# Mutations at a nanobody interface with a Clostridium phage-related protein

The starting design is a 115-residue nanobody (VHH) that sits against a helical surface of a phage-related protein from Clostridium. All structures and outcomes here come from structure prediction rather than measurement, and real binding may differ.

Target sequence: MNKLSTVLQPTGVEVSRLNYAGTADPYIVWFIYNENGEAFAENVEIETGYYIQVDIYTKGDFTSLYKQVLELMTAAGYYRTFTTETYEADTKLNHKIIRFKYVESSQN

Starting nanobody: QLQLVESGGGLVQAGGSMRLSCAASRNIANMQMGWHRQAPGKQRELVAKIILSITAYADSVKGRFTISRDNTKNTVYLQMNSLKVEDTAVYYCAALDLKTLKTYWGQGTQVTVSS

In silico complex, binder last:
């Protein structure tokens, strides 16, 4: 499994797993929300699916950063499965939510 | 395995131009490619990097150096203009495979800028 901080580093923004306690704008948080067997042979898992959420938070426009995230994640072998957006009233941040799937062999 | 071979280095007068090339042994379209340099007595430093539509440069070379790539030839270039004596260094090509996170380095090419 690839480390998303390294994959997303070319965006130049702060990238954190699970949570972010700093003051950067924009910033990215990511986490695995599901991990499943995707293929089996002889009742042994041979492929694992990783389901990743990437959150972009900013007071400004996230359109350019979102396009960069899509390009980098695709280049790293991830497939976007879902995206939506909302406004976080408590923190006054725009929030872009993006979900990806990545499948890798359970054996190398 | 990825092999990287730099070429194009040599001696050049200050104010001159030079183009470095880095040939890769296989497809580099999904890799972050970069140039680093190491001057005598100094640590290796990033000069420029490119991935997809994104480029980044060290402050000391902005406006003078341009990184580019030709994916059909699996080659990365560094165009160096307005060269200064302080640009003298061994220049290394680097590749980061975004799928595996493995890093590959070339052997380096010497660039010497004379006054």
């Amino acid at each position: 499994m690839n480390k998303l901080s390294t994959v997303l580093q070319p965006t130049g923004v702060e990238v954190s797993r699970l949570n972010y306690a700093g003051t950067a704008d924009p910033y990215i948080v990511w986490f695995i929300y599901n991990e499943n067997g995707e293929a089996f042979a002889e009742n042994v898992e041979i492929e694992t699916g990783y389901y990743i959420q990437v959150d972009i938070y900013t007071k400004g426009d996230f359109t350019s950063l979102y396009k960069q995230v899509l390009e980098l994640m695709t280049a790293a072998g991830y497939y976007r499965t879902f995206t939506t957006e909302t406004y976080e009233a408590d923190t006054k941040l725009n929030h872009k939510i993006i979900r990806f799937k990545y499948v890798e062999s359970s054996q190398n | 395995q990825l092999q990287l071979v730099e070429s194009g280095g040599g001696l050049v007068q200050a104010g001159g131009s030079m183009r470095l090339s880095c040939a890769a042994s296989r497809n580099i379209a999904n890799m972050q490619m970069g140039w680093h340099r190491q001057a005598p007595g100094k640590q290796r430093e990033l000069v420029a990097k490119i991935i997809l539509s994104i480029t980044a440069y060290a402050d000391s070379v902005k406006g003078r150096f341009t990184i580019s790539r030709d994916n059909t030839k699996n080659t990365v270039y560094l165009q160096m203009n307005s060269l200064k004596v302080e640009d003298t260094a061994v220049y290394y090509c680097a590749a980061l495979d975004l799928k595996t996170l493995k890093t590959y380095w070339g052997q380096g090419t010497q660039v010497t800028v004379s006054s």

Numbering is sequential along each chain, not by an antibody scheme. In the binder's CDR2, I51, L52 and I54 together cover target P10, Q68, E71 and L72, while K49 and S53 hydrogen-bond to target Q9 and E71, respectively. CDR1 places N30 on target A75. In CDR3, L98 and K99 lie over the target's A75–A76 patch, and L101 meets target K3 and T6.

Each mutant is made from, and compared with, the reference, meaning the best design up to that point.

## CDR2 and CDR3 on the target helices

The first mutant combines I to F at position 54, L to E at 98 and K to Q at 99. I54 touches target P10, Q68 and L72, while L98 and K99 share the alanine patch. Predicted affinity is far lower, and the nanobody has no reliable placement. A bulky ring at 54 or a charge against the alanines could be responsible, but the mutations are not separated.

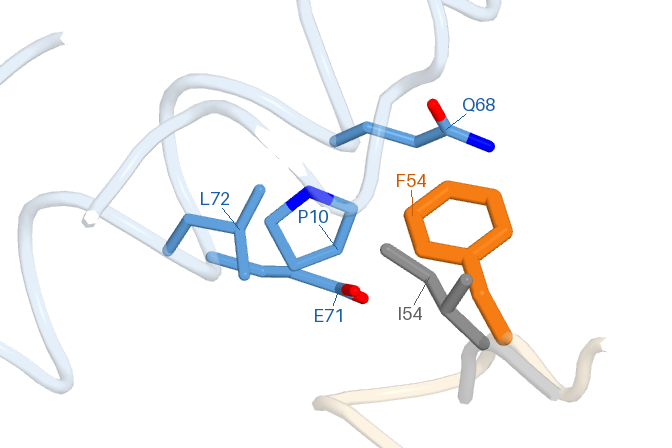
I to F at position 54, overlaid on the reference pose near target P10, Q68 and L72, with the old side chain gray, the new one orange and target residues blue. Throughout, dashed lines are the polar contacts of just the one model drawn; the description keeps to bonds found in a majority of the models.

L to M at position 98 alters a side chain resting on target A75 and A76. Computed binding is essentially unchanged, and the starting design remains the reference. Methionine keeps both contacts and reaches target V7, but binder L52 loses touch with target L72, which may offset the gain.

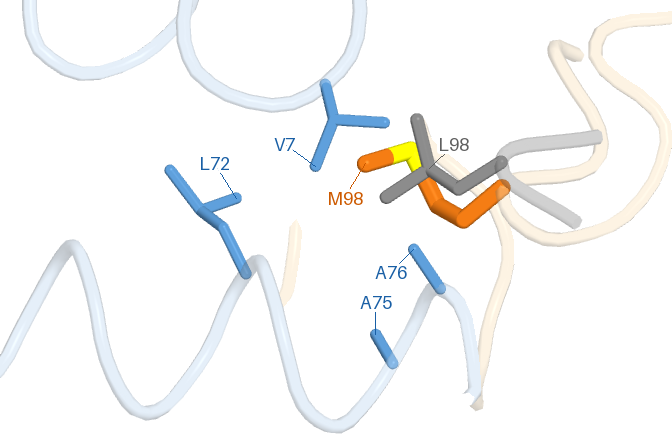
L to M at position 98, beside target V7, A75 and A76.

Q to E at position 32 adds a negative charge where CDR1 grazes target Q9 and P10. Predicted affinity is higher, and this mutant becomes the reference. E32 brushes the same residues just as lightly, so its contacts do not explain the gain.

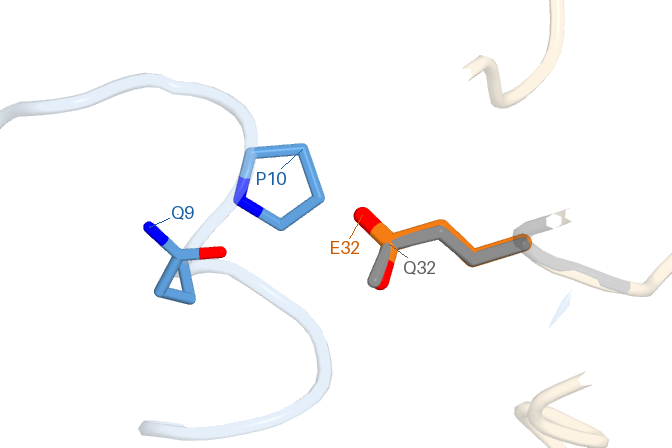
Q to E at position 32, near target Q9 and P10.

L to R at position 52 replaces a leucine lying against target E71 and L72. The mutant is predicted to bind far more weakly, with no dependable bound arrangement. Arginine might seem a natural partner for target E71, but a nearby opposite charge appears insufficient in this background.

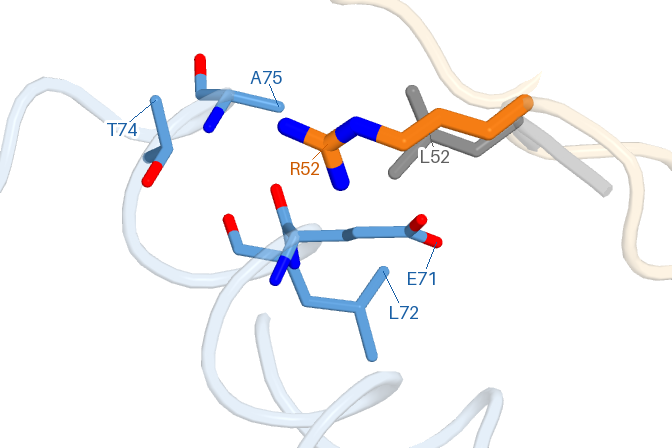
L to R at position 52, overlaid on the reference pose by target E71, L72 and A75.

The next mutant joins L to R at position 52 with L to M at 98 and K to R at 99. L52 touches target E71 and L72, and L98 the alanine patch. K99 meets target A76 and, in this reference, forms a backbone hydrogen bond with target K3. The modelled interface improves, and all three mutations are carried forward.

R52 now lies along target E71 and A75, M98 adds target V7, and R99 keeps target A76 without the hydrogen bond. Since R52 alone is strongly unfavorable and M98 alone is neutral in the starting design, the effects probably depend on one another. R99 is not tested by itself.

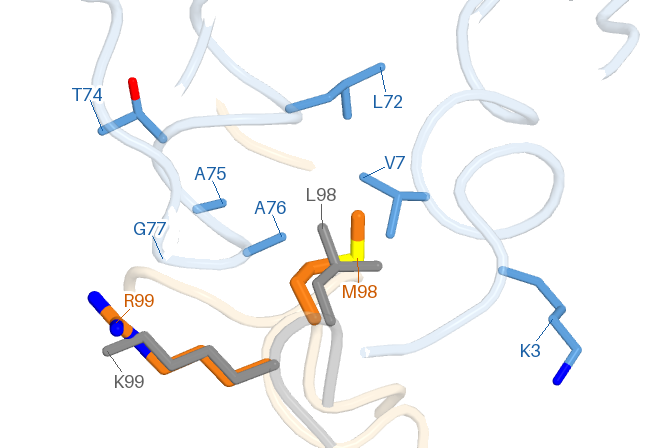
L to M at position 98 and K to R at 99, with target K3, V7, A75 and A76.

## CDR1 and the surroundings of the alanine patch

N to V at position 30 changes the CDR1 residue touching target A75. Computed binding goes down sharply, and the complex is no longer predicted with confidence. Although valine could in principle suit an alanine, it branches close to the backbone and lacks asparagine's polar amide, so it may disturb the loop's shape.

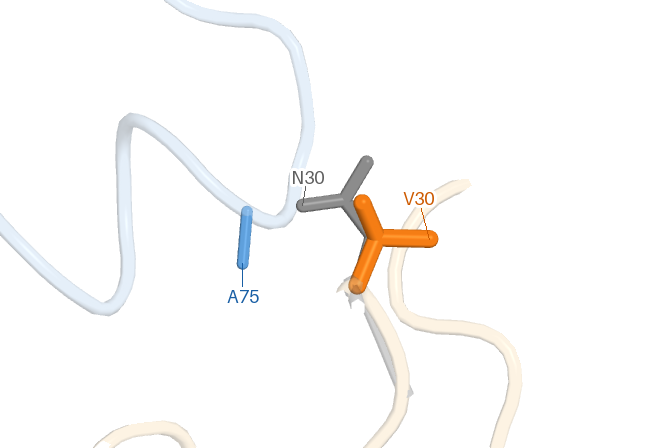
N to V at position 30, overlaid on the reference pose beside target A75.

N to L at position 30 is then paired with I to H at 54, affecting the contacts with target A75 and with target P10, Q68 and L72, respectively. Predicted affinity is much lower, and no clear binding mode emerges. This fits a preference for asparagine over hydrophobic residues at 30, although a polar histidine against target P10 and L72 could also account for it.

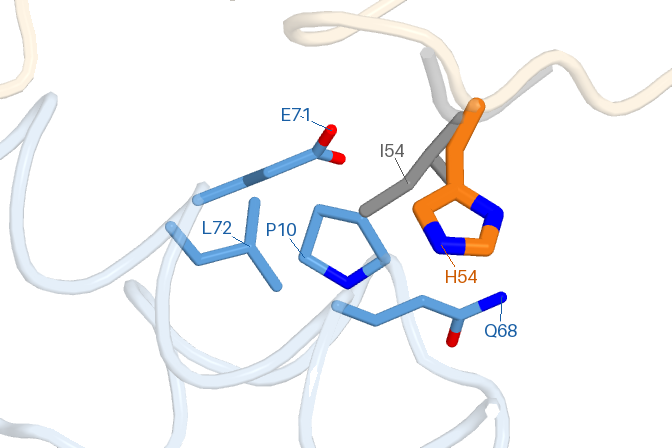
I to H at position 54, overlaid on the reference pose near target P10, Q68 and L72.

Another mutant carries R to Y at position 52 and L to N at 101. R52 contacts target E71 and A75, and L101 here rests on target T6. The modelled interface deteriorates severely, leaving the new contacts undefined. Removing the positive charge near target E71 and making position 101 polar are both plausible causes.

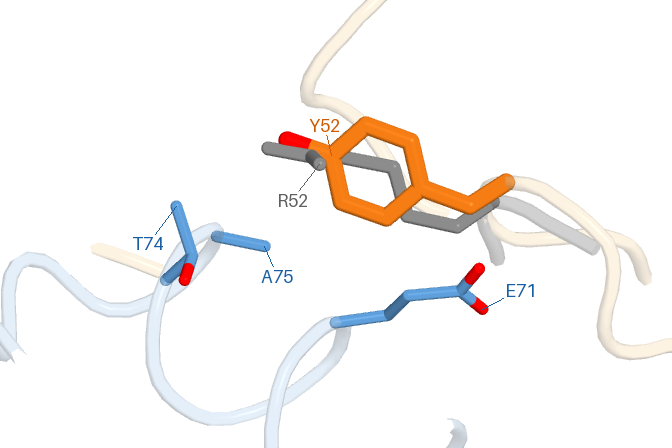
R to Y at position 52, with target E71, T74 and A75.

I to W at position 51, I to R at 54 and M to I at 98 come together. Both original isoleucines touch target P10 and L72, I54 also meets target Q68, and M98 spans target V7 and the alanines. This mutant is predicted to bind much more weakly and cannot be placed reliably. Added bulk and charge may disrupt the nonpolar CDR2 contact, while the shorter residue at 98 may lack reach.

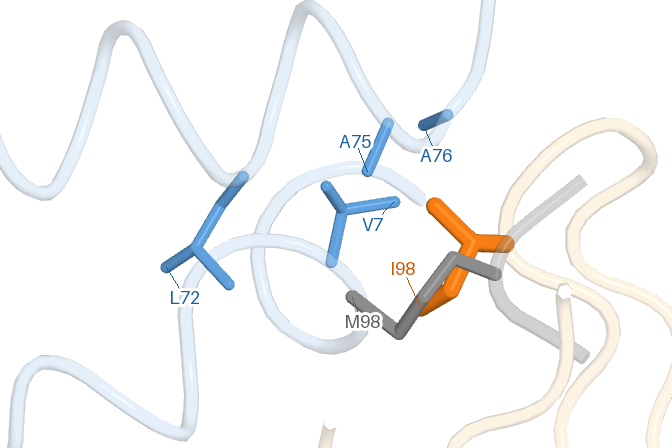
M to I at position 98, near target V7, A75 and A76.

## The periphery of the loops

A to R at position 29 and T to I at 55 involve residues with no consistent target contact. Computed binding goes up, and both enter the reference. Neither new side chain settles on the target, so the contacts offer no explanation. An indirect effect on the neighboring binder residues N30 and I54 is possible.

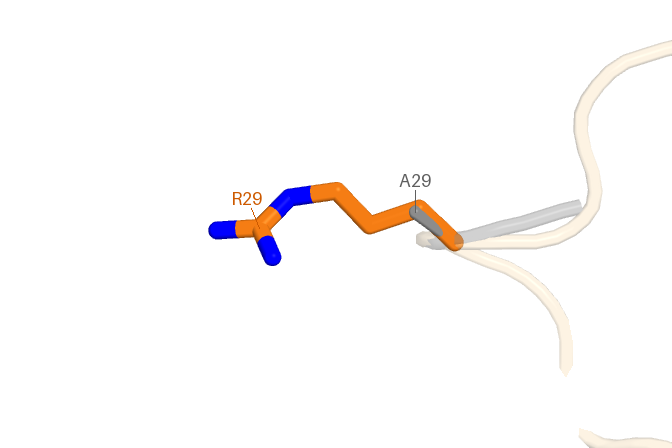
A to R at position 29, with no target residue close enough to draw.

M to V at position 33 and A to S at 56 likewise alter residues that do not steadily engage the target. Predicted affinity stays about level, and neither is kept. The replacements also form no lasting contact, consistent with the lack of effect.

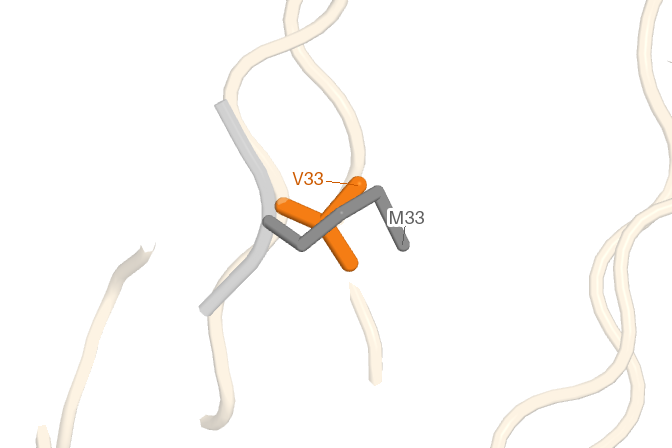
M to V at position 33, with no target residue in drawing range.

## The nonpolar contacts of CDR2 and CDR3

I to T at position 54 accompanies L to Y at 101. I54 covers target P10, Q68 and L72, and L101 lies against target K3 and T6. Computed binding goes down steeply, and the nanobody's position becomes uncertain. Threonine offers less nonpolar surface and tyrosine needs more room, so either could unsettle the interface.

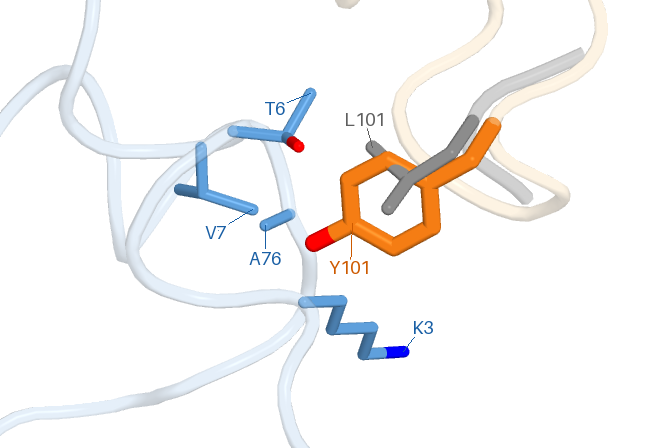
L to Y at position 101, overlaid on the reference pose near target K3, T6 and V7.

The following mutant has R to I at position 29, R to G at 52 and M to L at 98. R29 has no regular target partner, R52 touches target E71 and A75, and M98 touches target V7 and the alanines. The modelled interface deteriorates. I29 remains unengaged, G52 only skims target E71, and L98 loses target V7, suggesting a cost from reduced packing.

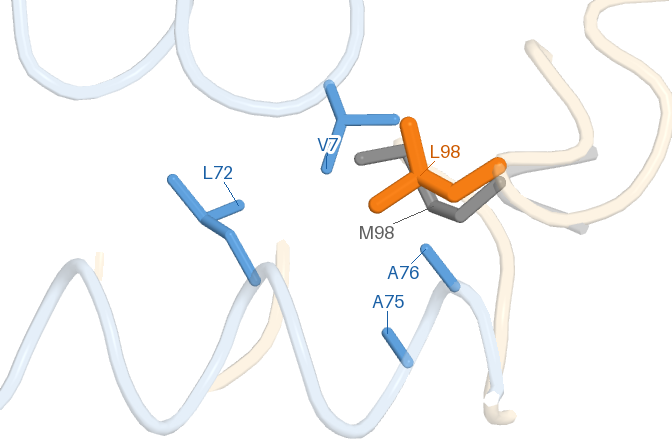
M to L at position 98, beside target V7, A75 and A76.

I to V at position 51 is combined with R to L at 52 and M to L at 98. On the target, I51 meets P10 and L72, R52 meets E71 and A75, and M98 meets V7 and the alanines. Predicted affinity is lower. V51 keeps its partners and L52 even adds target L72, but L98 again falls short of target V7. That loss may contribute, as may the missing charge at 52.

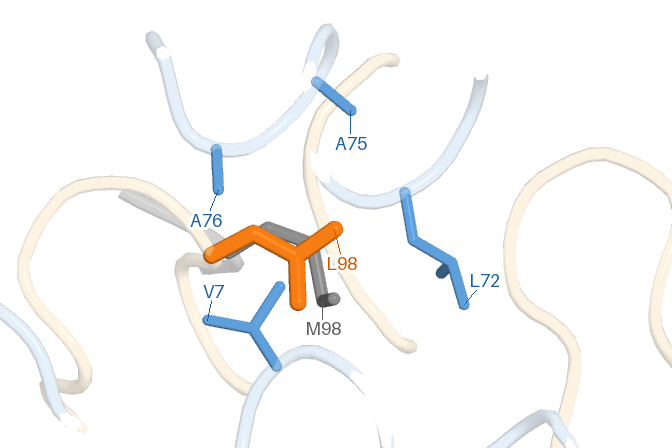
M to L at position 98, with target V7, L72, A75 and A76.

M to V at position 98 and R to Y at 99 change adjacent residues that share target A76, with M98 also on target V7 and A75. The mutant is predicted to bind far more weakly, and its contacts cannot be assigned. A short, branched residue followed by a large ring may fit the alanine patch poorly.

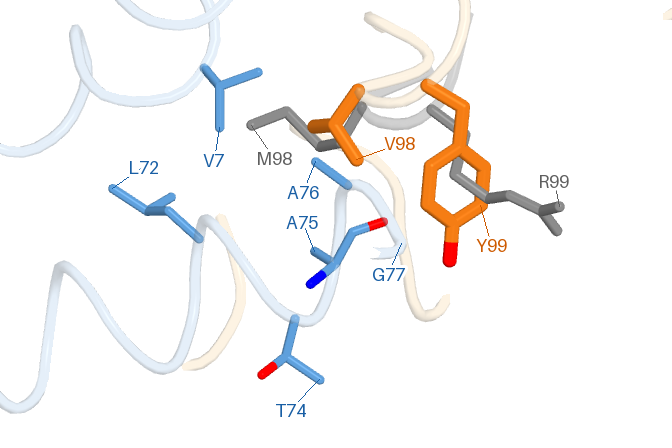
M to V at position 98 and R to Y at 99, overlaid on the reference pose near target V7, A75 and A76.

On its own, M to L at position 98 replaces the side chain bridging target V7, A75 and A76. Computed binding goes down. Leucine retains the alanines but not target V7, which suggests that methionine's longer reach matters here. The advantage depends on context, because the two residues perform alike in the starting design.

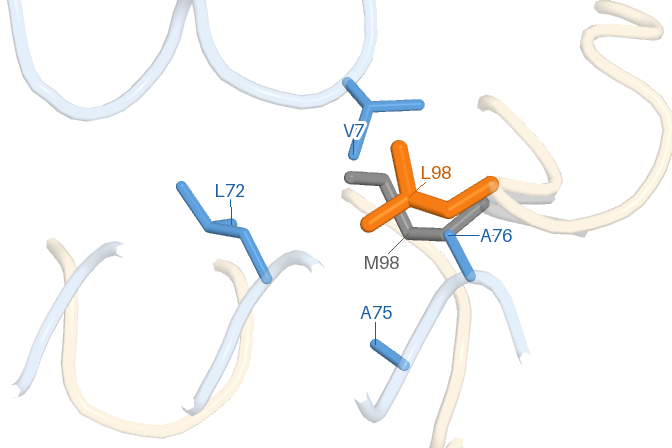
M to L at position 98, facing target V7, A75 and A76.

M to V at position 33, made alone, concerns a residue without a persistent target contact. The modelled interface is about as good as before, and the reference stands. V33 gains no steady partner, and the position appears to tolerate either side chain.

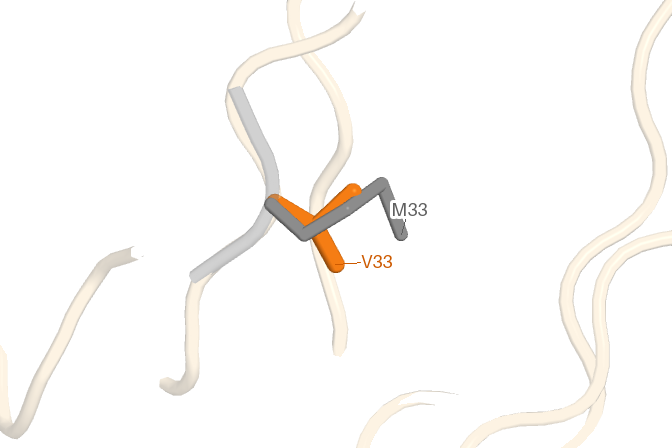
M to V at position 33, with no target residue near enough to show.

## The interface as a whole

The best design carries Q to E at position 32, L to R at 52, L to M at 98, K to R at 99, A to R at 29 and T to I at 55. It is predicted to bind far more tightly than the starting design, with moderate confidence in the modelled interface.

Final nanobody: QLQLVESGGGLVQAGGSMRLSCAASRNIRNMEMGWHRQAPGKQRELVAKIIRSIIAYADSVKGRFTISRDNTKNTVYLQMNSLKVEDTAVYYCAALDMRTLKTYWGQGTQVTVSS

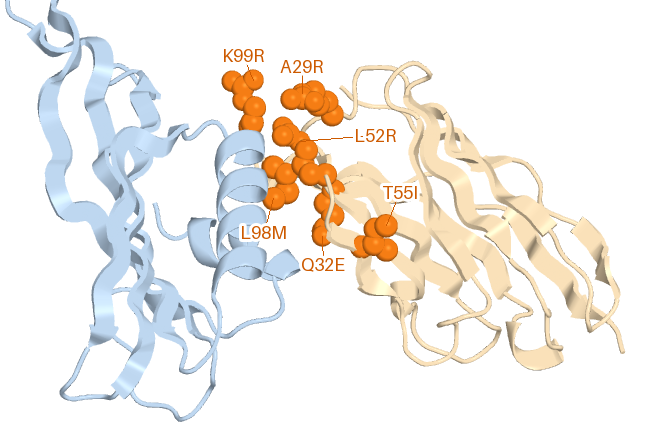
The final complex, with the target pale blue, the binder pale orange and side chains that differ from the start as orange spheres.

The predictions favor a binder with aliphatic side chains at 51 and 54 over target P10 and L72, flanked by hydrogen bonds from K49 and S53 to target Q9 and E71, though neither polar residue is varied. They also favor asparagine at 30 against target A75, leucine at 101 against target K3 and T6, and a flexible methionine at 98 reaching from the alanine patch to target V7. Arginine at 52, beside target E71, is favored only in the company of M98 and R99. E32 and the R29–I55 pair help without clear direct contacts.

The predictions argue against valine at 30 and, in the improved background, leucine at 98. Aromatic or polar replacements at 51, 54 and 101, and charged or β-branched residues at 98, also appear best avoided, although that evidence comes entirely from combined mutations.